The target was the ribonuclease VapC from an unclassified member of the Syntrophaceae.

Target sequence: MSAEQFLVDTTVWVNFFRGGNDSLKERMAGLIADDRVCMTEIIIFELLRGARSQKEYKMLLKDFSALPALSLDAKALQTAWETAFLCRQRGLNIPALDTLIASIAIRHGVTLMHSDRHYDLLSRHTSLKALAL

Starting nanobody sequence: QVQLVESGGGLVQAGGSLRLSCTASGRDDDAYVMAWFRQAPGKERDRVSAILRLGGLAWYHDSVKGRFTISRDNAKNTVYLQMNSLKPEDTAVYYCAASKAPSFSSAESFKYWGQGTQVTVSS

In silico complex, binder last:
């Protein structure tokens, strides 16, 4: 029986790398120790865009590619198309990448850990399980 | 293949300190997780501490938190375990282990192991 799995959004990883976040770092270490952290290429993409040097870029790519990856498969992409249209119809301006990340979390049945109000909005209108930090 | 060599074990009085070292060598020496396990007589091998390549994250078993500190020197491919305020209950053979995967939930997650170093804490 597996424990609850988390997809950790870019916003949490950015806070993770900031100084003075020892409690977040301790929490993340515990989750990784218990095999509860997942990744996806969309989040890696966002993180790599923010790399400040080639050395940092190579390090981030190597480190995040080793985490278990949740794929953006055809069904996750279809969920994202439908969610984006629904959100537009309801007057919600959700960024496209956030919608893709949410659909991956929904498709794979994991909880999205985040610090972004767009995911709170998505969780009210979809089956997304979200944990705001 | 990764080879792990531990050092720094020994006999110490309760309240004392020891620093364990584990040096990794070999072509595949880029471990994602380096960890310390310990095995007391008659018990299973238990997790003590781990350090991940990702952000240098350190993990500690609750029984050693605040007393032990894990660190990594990437230039030397060496992981250290600074053990302070040692108790007789810390007496065990300490093993260094390495994994190329980020999982370290149990000993079965680790492919590479050192030979172990004895730590004995006298009262």
């Amino acid at each position: 029986m597996s424990a609850e799995q988390f997809l950790v959004d870019t916003t949490v990883w950015v806070n993770f790398f900031r100084g003075g976040n020892d409690s977040l770092k301790e929490r993340m270490a515990g989750l990784i120790a218990d095999d509860r952290v997942c990744m996806t290429e969309i989040i890696i993409f966002e993180l790599l865009r923010g790399a400040r040097s080639q050395k940092e870029y190579k390090m981030l790519l190597k480190d995040f590619s080793a985490l278990p990856a949740l794929s953006l498969d055809a069904k996750a992409l279809q969920t994202a198309w439908e969610t984006a249209f629904l959100c537009r119809q309801r007057g919600l301006n959700i960024p496209a990448l956030d919608t893709l990340i949410a659909s991956i979390a929904i498709r794979h049945g994991v909880t999205l850990m985040h610090s972004d109000r767009h995911y709170d909005l998505l969780s009210r209108h979809t089956s997304l399980k979200a944990l705001a930090l | 293949q990764v080879q792990l060599v531990e050092s720094g074990g020994g006999l110490v009085q309760a309240g004392g300190s020891l620093r364990l070292s584990c040096t990794a060598s070999g072509r595949d020496d880029d471990a994602y997780v380096m960890a310390w396990f310990r095995q007391a007589p008659g018990k299973e091998r238990d997790r003590v501490s781990a350090i991940l390549r990702l952000g240098g994250l350190a993990w500690y078993h609750d029984s050693v938190k605040g007393r032990f500190t894990i660190s990594r020197d990437n230039a030397k491919n060496t992981v250290y375990l600074q053990m302070n305020s040692l108790k007789p209950e810390d007496t065990a053979v300490y093993y260094c282990a390495a994994s190329k995967a980020p999982s370290f939930s149990s000993a079965e997650s680790f492919k590479y192991w050192g030979q172990g170093t004895q730590v004995t804490v006298s009262s």

Nothing was measured at the bench: all structures and effects on binding are a model's predictions.

The first mutant, R53S+W59L+P102L, was predicted to bind far worse than the starting design. It removed a salt bridge to target D63, shrank the side chain covering target A29 and A33, and replaced the proline against target A66 and L67. No reliable pose emerged to separate these effects.

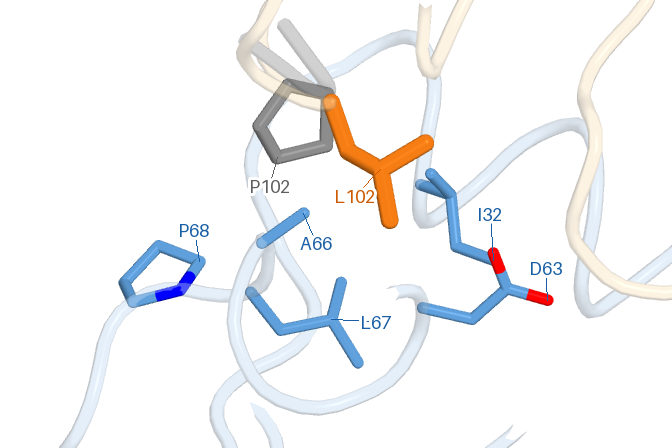
P102L near target I32, A66 and L67, with the old side chain gray, the new one orange and target residues blue. The close-ups each come from a single predicted structure, whose polar contacts are dashed; the description keeps to bonds found in a majority of the models.

D30E+F104L, again made on the start, was expected to hurt badly. In CDR1, D30 had paired with target K62, while F104 in CDR3 had rested on target I32 and A33. Although charge and hydrophobicity were preserved, the binder could not be placed confidently, so side-chain shape may have mattered.

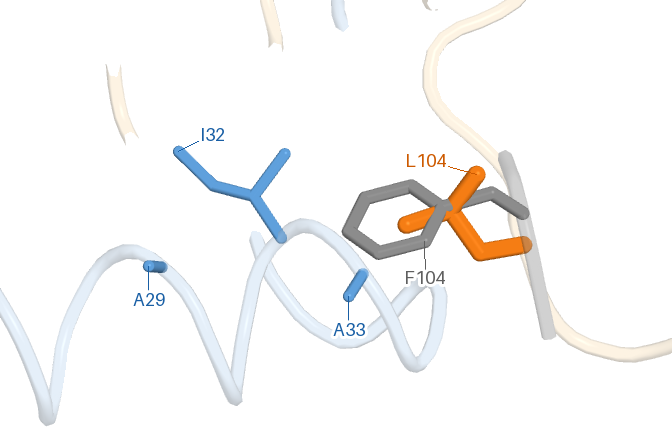
F104L beside target A29, I32 and A33.

With R53H+L54K+L57E+S105W, predicted affinity was much lower. Charges replaced two CDR2 leucines that had lain against target W13, F64, F16 and M28, among others. The side chains bonding to target D63 and D35 also went. The pose was uncertain, and no single swap could be blamed.

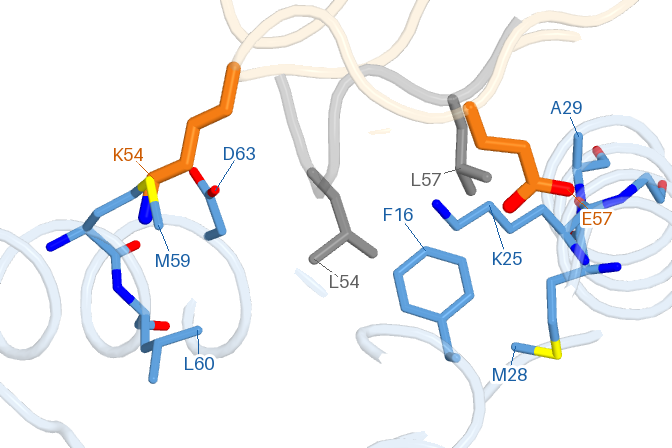
L57E and L54K, overlaid on the earlier pose, near target F16, K25, M59 and L60.

A58P+S103R was predicted to be deleterious. Binder A58 had only grazed target A29, and S103 had hydrogen-bonded to target D35. Proline may have strained the CDR2 backbone, but there was no dependable complex to inspect.

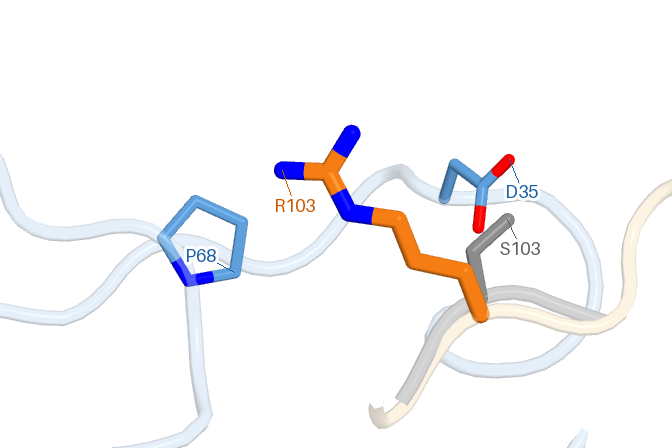
S103R near target D35 and P68.

D30T+Y32N was predicted to bind worse. Binder T30 still touched target K62 but could not form a salt bridge. Binder Y32 had covered target D63 and A66 and hydrogen-bonded to the D63 backbone, whereas the shorter asparagine hardly reached them. Either loss could have contributed.

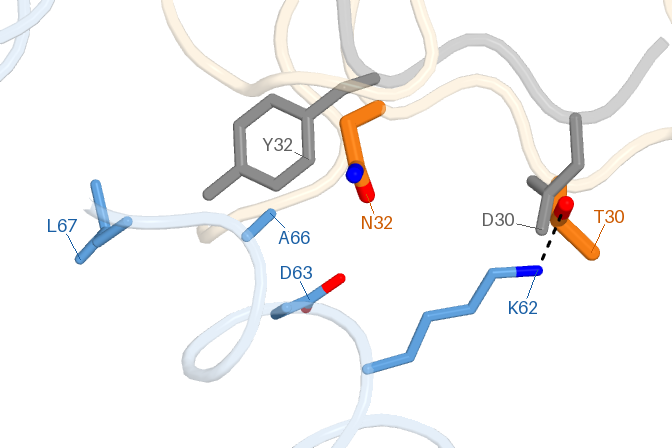
Y32N and D30T beside target K62, D63 and A66.

Predicted affinity fell sharply for Y32R+R53L+L57A+F104I. The swaps took two aromatic rings from the interface, removed the R53 salt bridge to target D63 and shortened the leucine against target F16 and M28. No trustworthy pose resulted, perhaps because so much changed together.

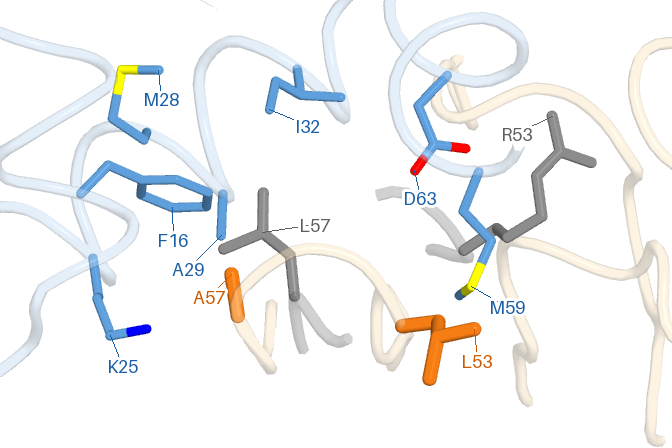
L57A and R53L near target F16, M28, M59 and D63.

D30L+Y32L was expected to hurt severely. Leucine could supply neither the salt bridge to target K62 nor the side-chain hydrogen bond to the target D63 backbone. The placement was unresolved, but nonpolar side chains plausibly suited this charged stretch of helix poorly.

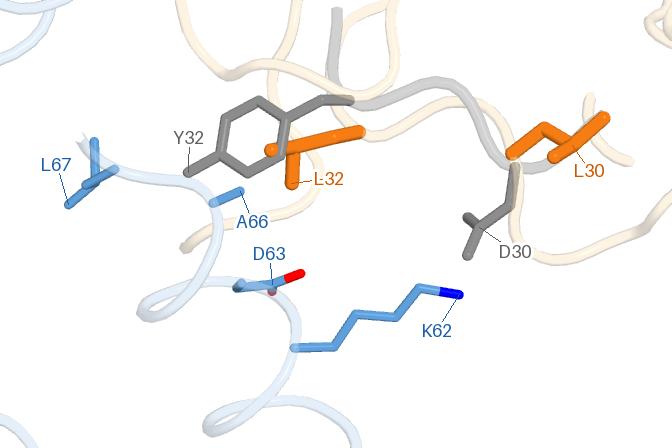
Y32L and D30L against target K62, D63, A66 and L67.

G55Y+S103K+S105Y was predicted to bind much worse, leaving the start as the best design so far. Binder G55 had sat at the edge of target F16 and F17, and both serines had hydrogen-bonded to target D35. The larger side chains may have crowded these sites, though no firm pose showed it.

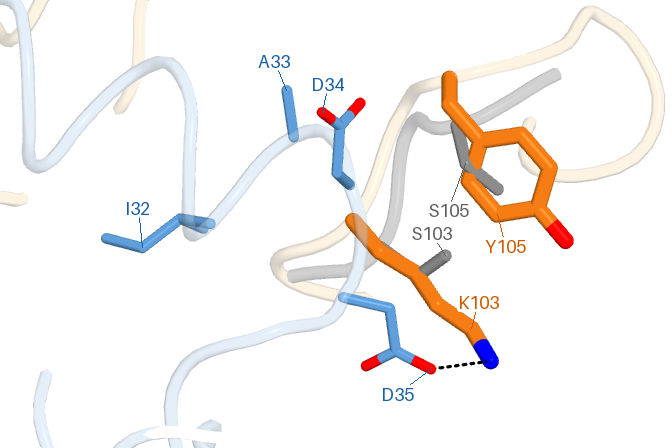
S105Y and S103K near target A33, D34 and D35.

L57A+A101T+P102L+S103R was predicted to be beneficial and became the best design so far. In CDR3, R103 turned the hydrogen bond with target D35 into a salt bridge, L102 reached target I32 as well as A66 and L67, and T101, like the alanine, made no lasting contact. In CDR2, A57 kept target F16 and K25 but released M28 and A29, while the binder's G55 backbone bonded to target K25. The gains apparently outweighed bonds lost by binder Y32 and R47. Three of these swaps had appeared in poorer mutants, so their context evidently mattered.

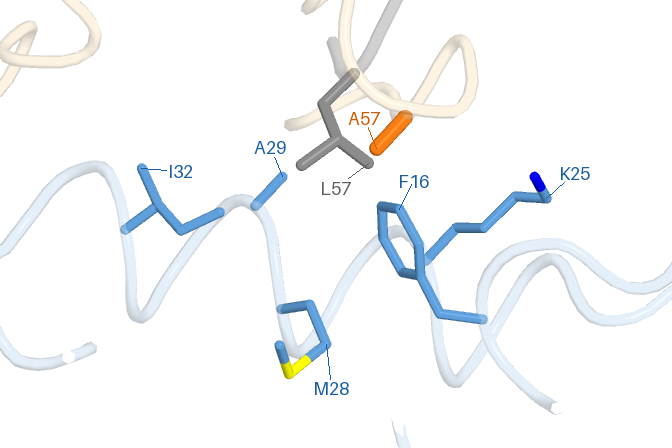
L57A among target F16, K25, M28 and A29.

Adding L54K+L102I was expected to help, and both were carried forward. The pose shifted. Binder L54 had nestled against target W13, F16, F17, D63 and F64; K54 kept F17 and formed a salt bridge with target E56. Binder I102 now reached target W13 and D63, bonding to the latter through its own backbone. CDR3 may thus have taken over part of the aromatic patch while lysine found a charged partner.

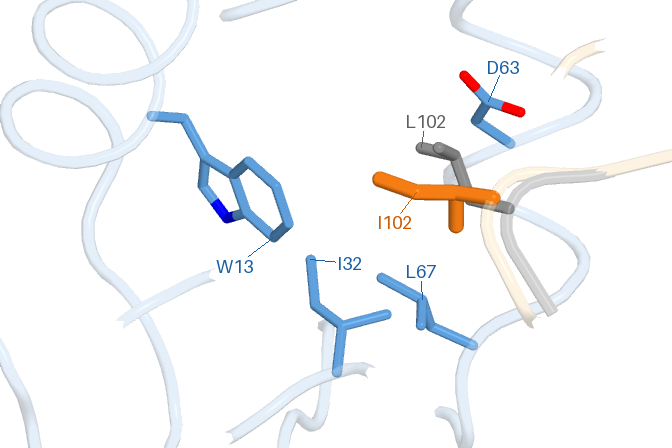
L102I near target W13, I32, D63 and L67, with the old binder overlaid on the new pose.

For D30S+Y32S+L52F, predicted affinity was far higher, making this the best design so far. Binder D30 and Y32 had by then lost steady contact with the target. The new S32 hydrogen-bonded to target D63, while S30 merely brushed target K55 and M59. In CDR2, F52 spanned target F16, A29 and I32, where leucine had touched only F16, and G55 gained a backbone-to-backbone hydrogen bond with target F17. Broader hydrophobic cover and the new bonds probably shared the credit.

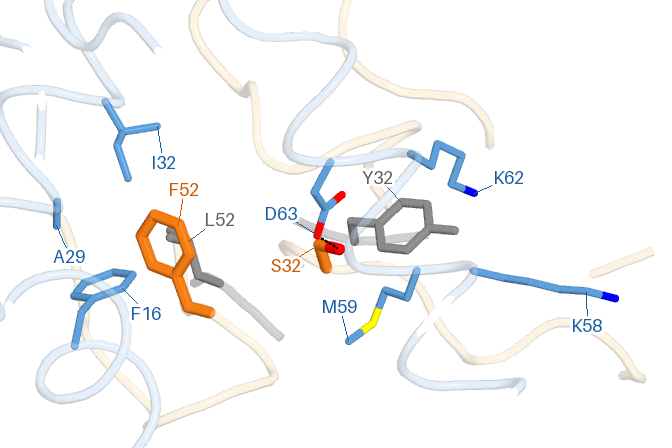
L52F and Y32S near target F16, A29, I32 and D63.

K54L+A58L was predicted to bind worse than that design and was dropped. Binder L54 returned to the target's aromatic patch but gave up the salt bridge to target E56, and L58 only skimmed target E26 and A29. Binder F52 lost target F16, and G55 lost its bond to target F17. The restored hydrophobic contact seemed insufficient compensation.

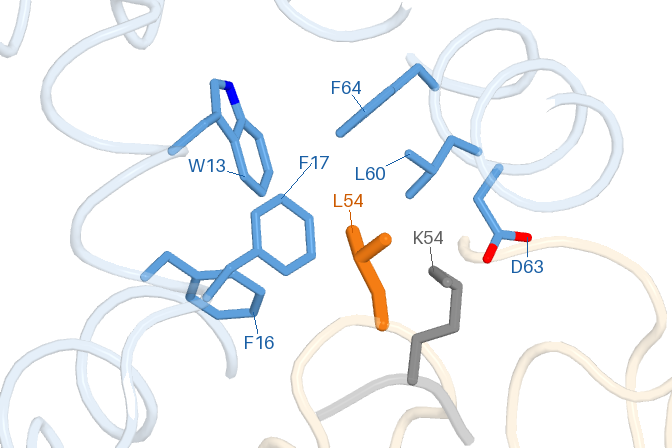
K54L near target W13, F16, F17 and F64, with the old binder overlaid on the new pose.

R53K+K100W+I102Y was predicted to be strongly deleterious. The repulsion between binder R53 and target K55 disappeared, but W100 lacked the lysine's backbone hydrogen bond to target K62. Binder Y102 traded target L67 for F64 and lost its backbone bond to target D63. Binder G55 and R103 lost hydrogen bonds too, suggesting that the bulky rings had unseated the loops.

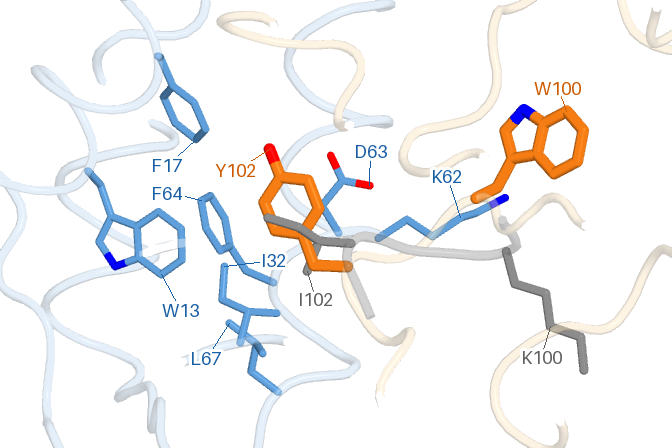
I102Y and K100W beside target W13, F17, K62, D63 and F64.

S32R+K54L+G55A lowered predicted affinity. Binder R32 made a salt bridge with target D63, and A55 lay against target F16, F17 and K25, bonding to the last. However, the salt bridge to target E56 and the backbone bond to target F17 were gone. Both had also vanished in the previous K54L mutant, hinting at their value.

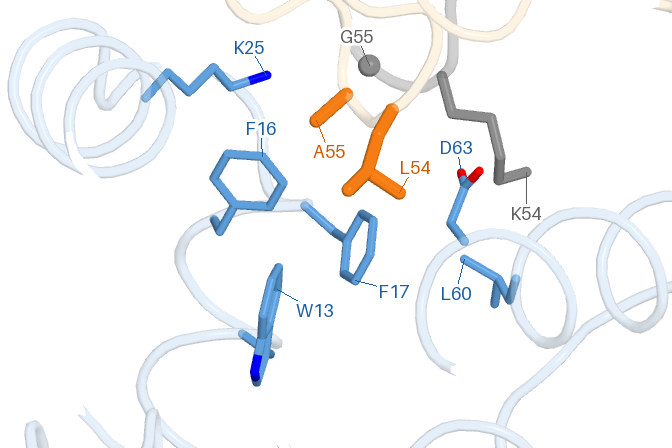
K54L and G55A near target F16, F17 and K25, with the old binder overlaid on the new pose.

F52R+A57L+W59F+T101S was expected to hurt greatly. Binder F52, A57 and W59 had covered a mostly nonpolar surface including target F16, A29, I32 and A33, and T101 had come to rest on target A66. Burying arginine on that surface was a plausible cost, but the complex was too uncertain to tell.

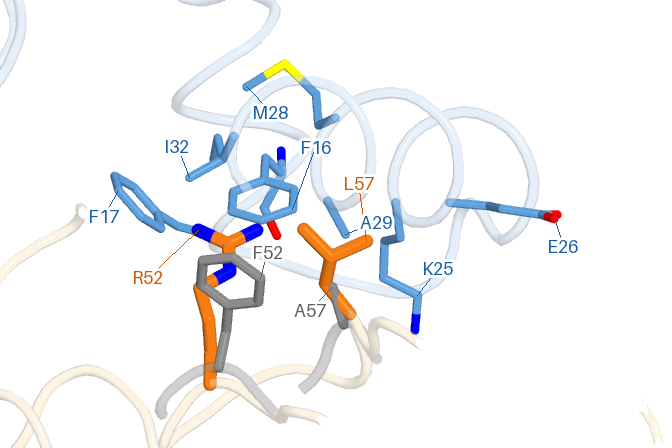
F52R and A57L, overlaid on the earlier pose, near target F16, K25, A29 and I32.

K54V+G55I was predicted to bind worse. Binder V54 made no steady contact, whereas lysine had stretched along target F17, M59 and L60 to E56. Binder I55 leaned on target F16 and F17 without glycine's backbone bond. These branched residues probably lacked the reach and flexibility of the originals.

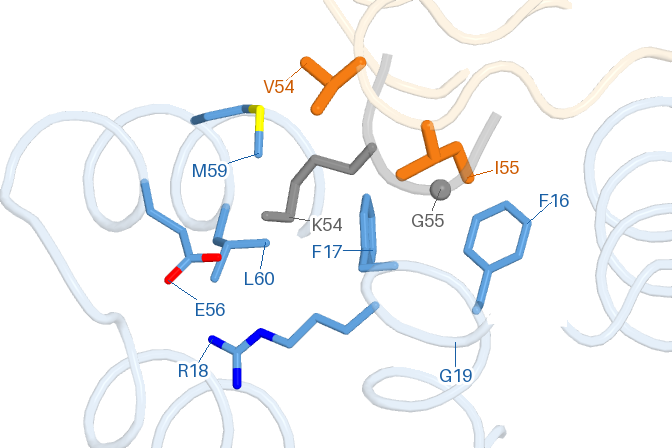
G55I and K54V near target F16, F17, E56 and L60.

With S30D+S105L, predicted affinity was far lower. Binder S105 had hydrogen-bonded to target D35; leucine instead sat on target A29 and A33 in a different pose. Binder D30 had no stable partner, much like the serine before it. Losing the hydroxyl at 105 may have removed an anchor for CDR3.

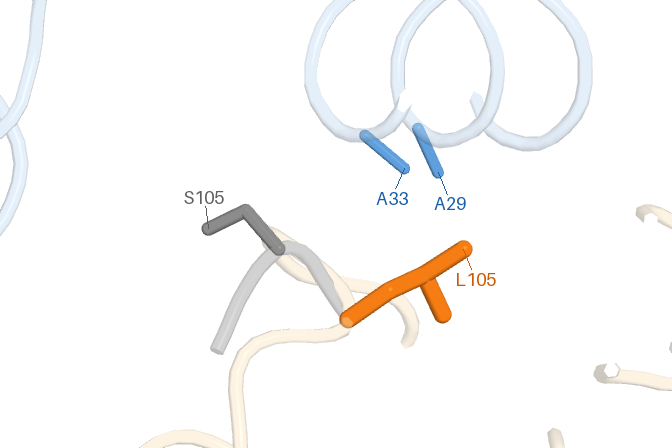
S105L beside target A29 and A33, with the old binder overlaid on the new pose.

G55Q+A57K+T101I was predicted to be highly deleterious. Long side chains replaced small ones beside target F16, F17 and K25, and isoleucine replaced the threonine on target A66. Crowding, or repulsion from target K25, was possible, but no credible pose was available to check.

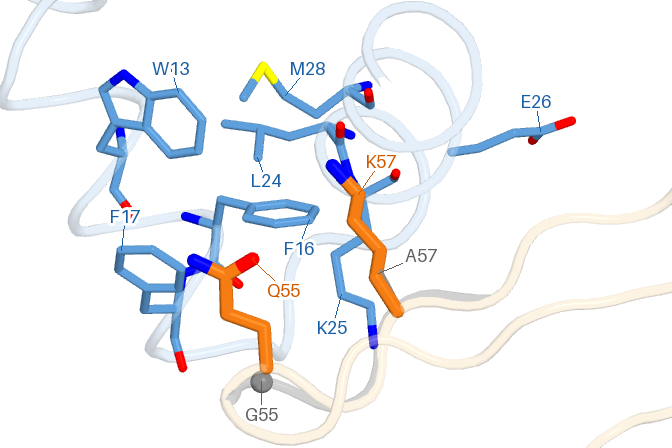
A57K and G55Q, overlaid on the earlier pose, near target F16, F17 and K25.

The best design overall carried D30S+Y32S+L52F+L54K+L57A+A101T+P102I+S103R. It was predicted to bind far better than the start, with a confidently modelled interface.

Final sequence: QVQLVESGGGLVQAGGSLRLSCTASGRDDSASVMAWFRQAPGKERDRVSAIFRKGGAAWYHDSVKGRFTISRDNAKNTVYLQMNSLKPEDTAVYYCAASKTIRFSSAESFKYWGQGTQVTVSS

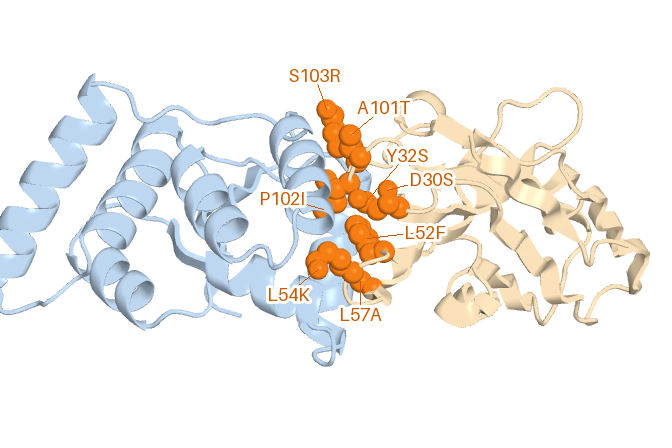
The final complex, with the target pale blue, the binder pale orange and side chains that differ from the start as orange spheres.

The predictions favored a binder that covered the target's hydrophobic surface and bonded to the acidic residues around it. Aromatic binder residues at 52, 59 and 104 covered target F16, A29, I32 and A33, while isoleucine at 102 met target W13, F17 and L67. Long, positive side chains at binder 54 and 103 paired with target E56 and D35, and serines at binder 32 and 105 hydrogen-bonded to target D63 and D35. Glycine at binder 55 bonded to the target F17 backbone, with a small alanine nearby at 57.

The predictions disfavored mutants that enlarged binder G55, put charge at 52, placed large rings at 100 and 102, replaced S105 or F104, or made 54 nonpolar once its salt bridge had formed. Every swap was tried alongside others, so these preferences remained inferences from combinations.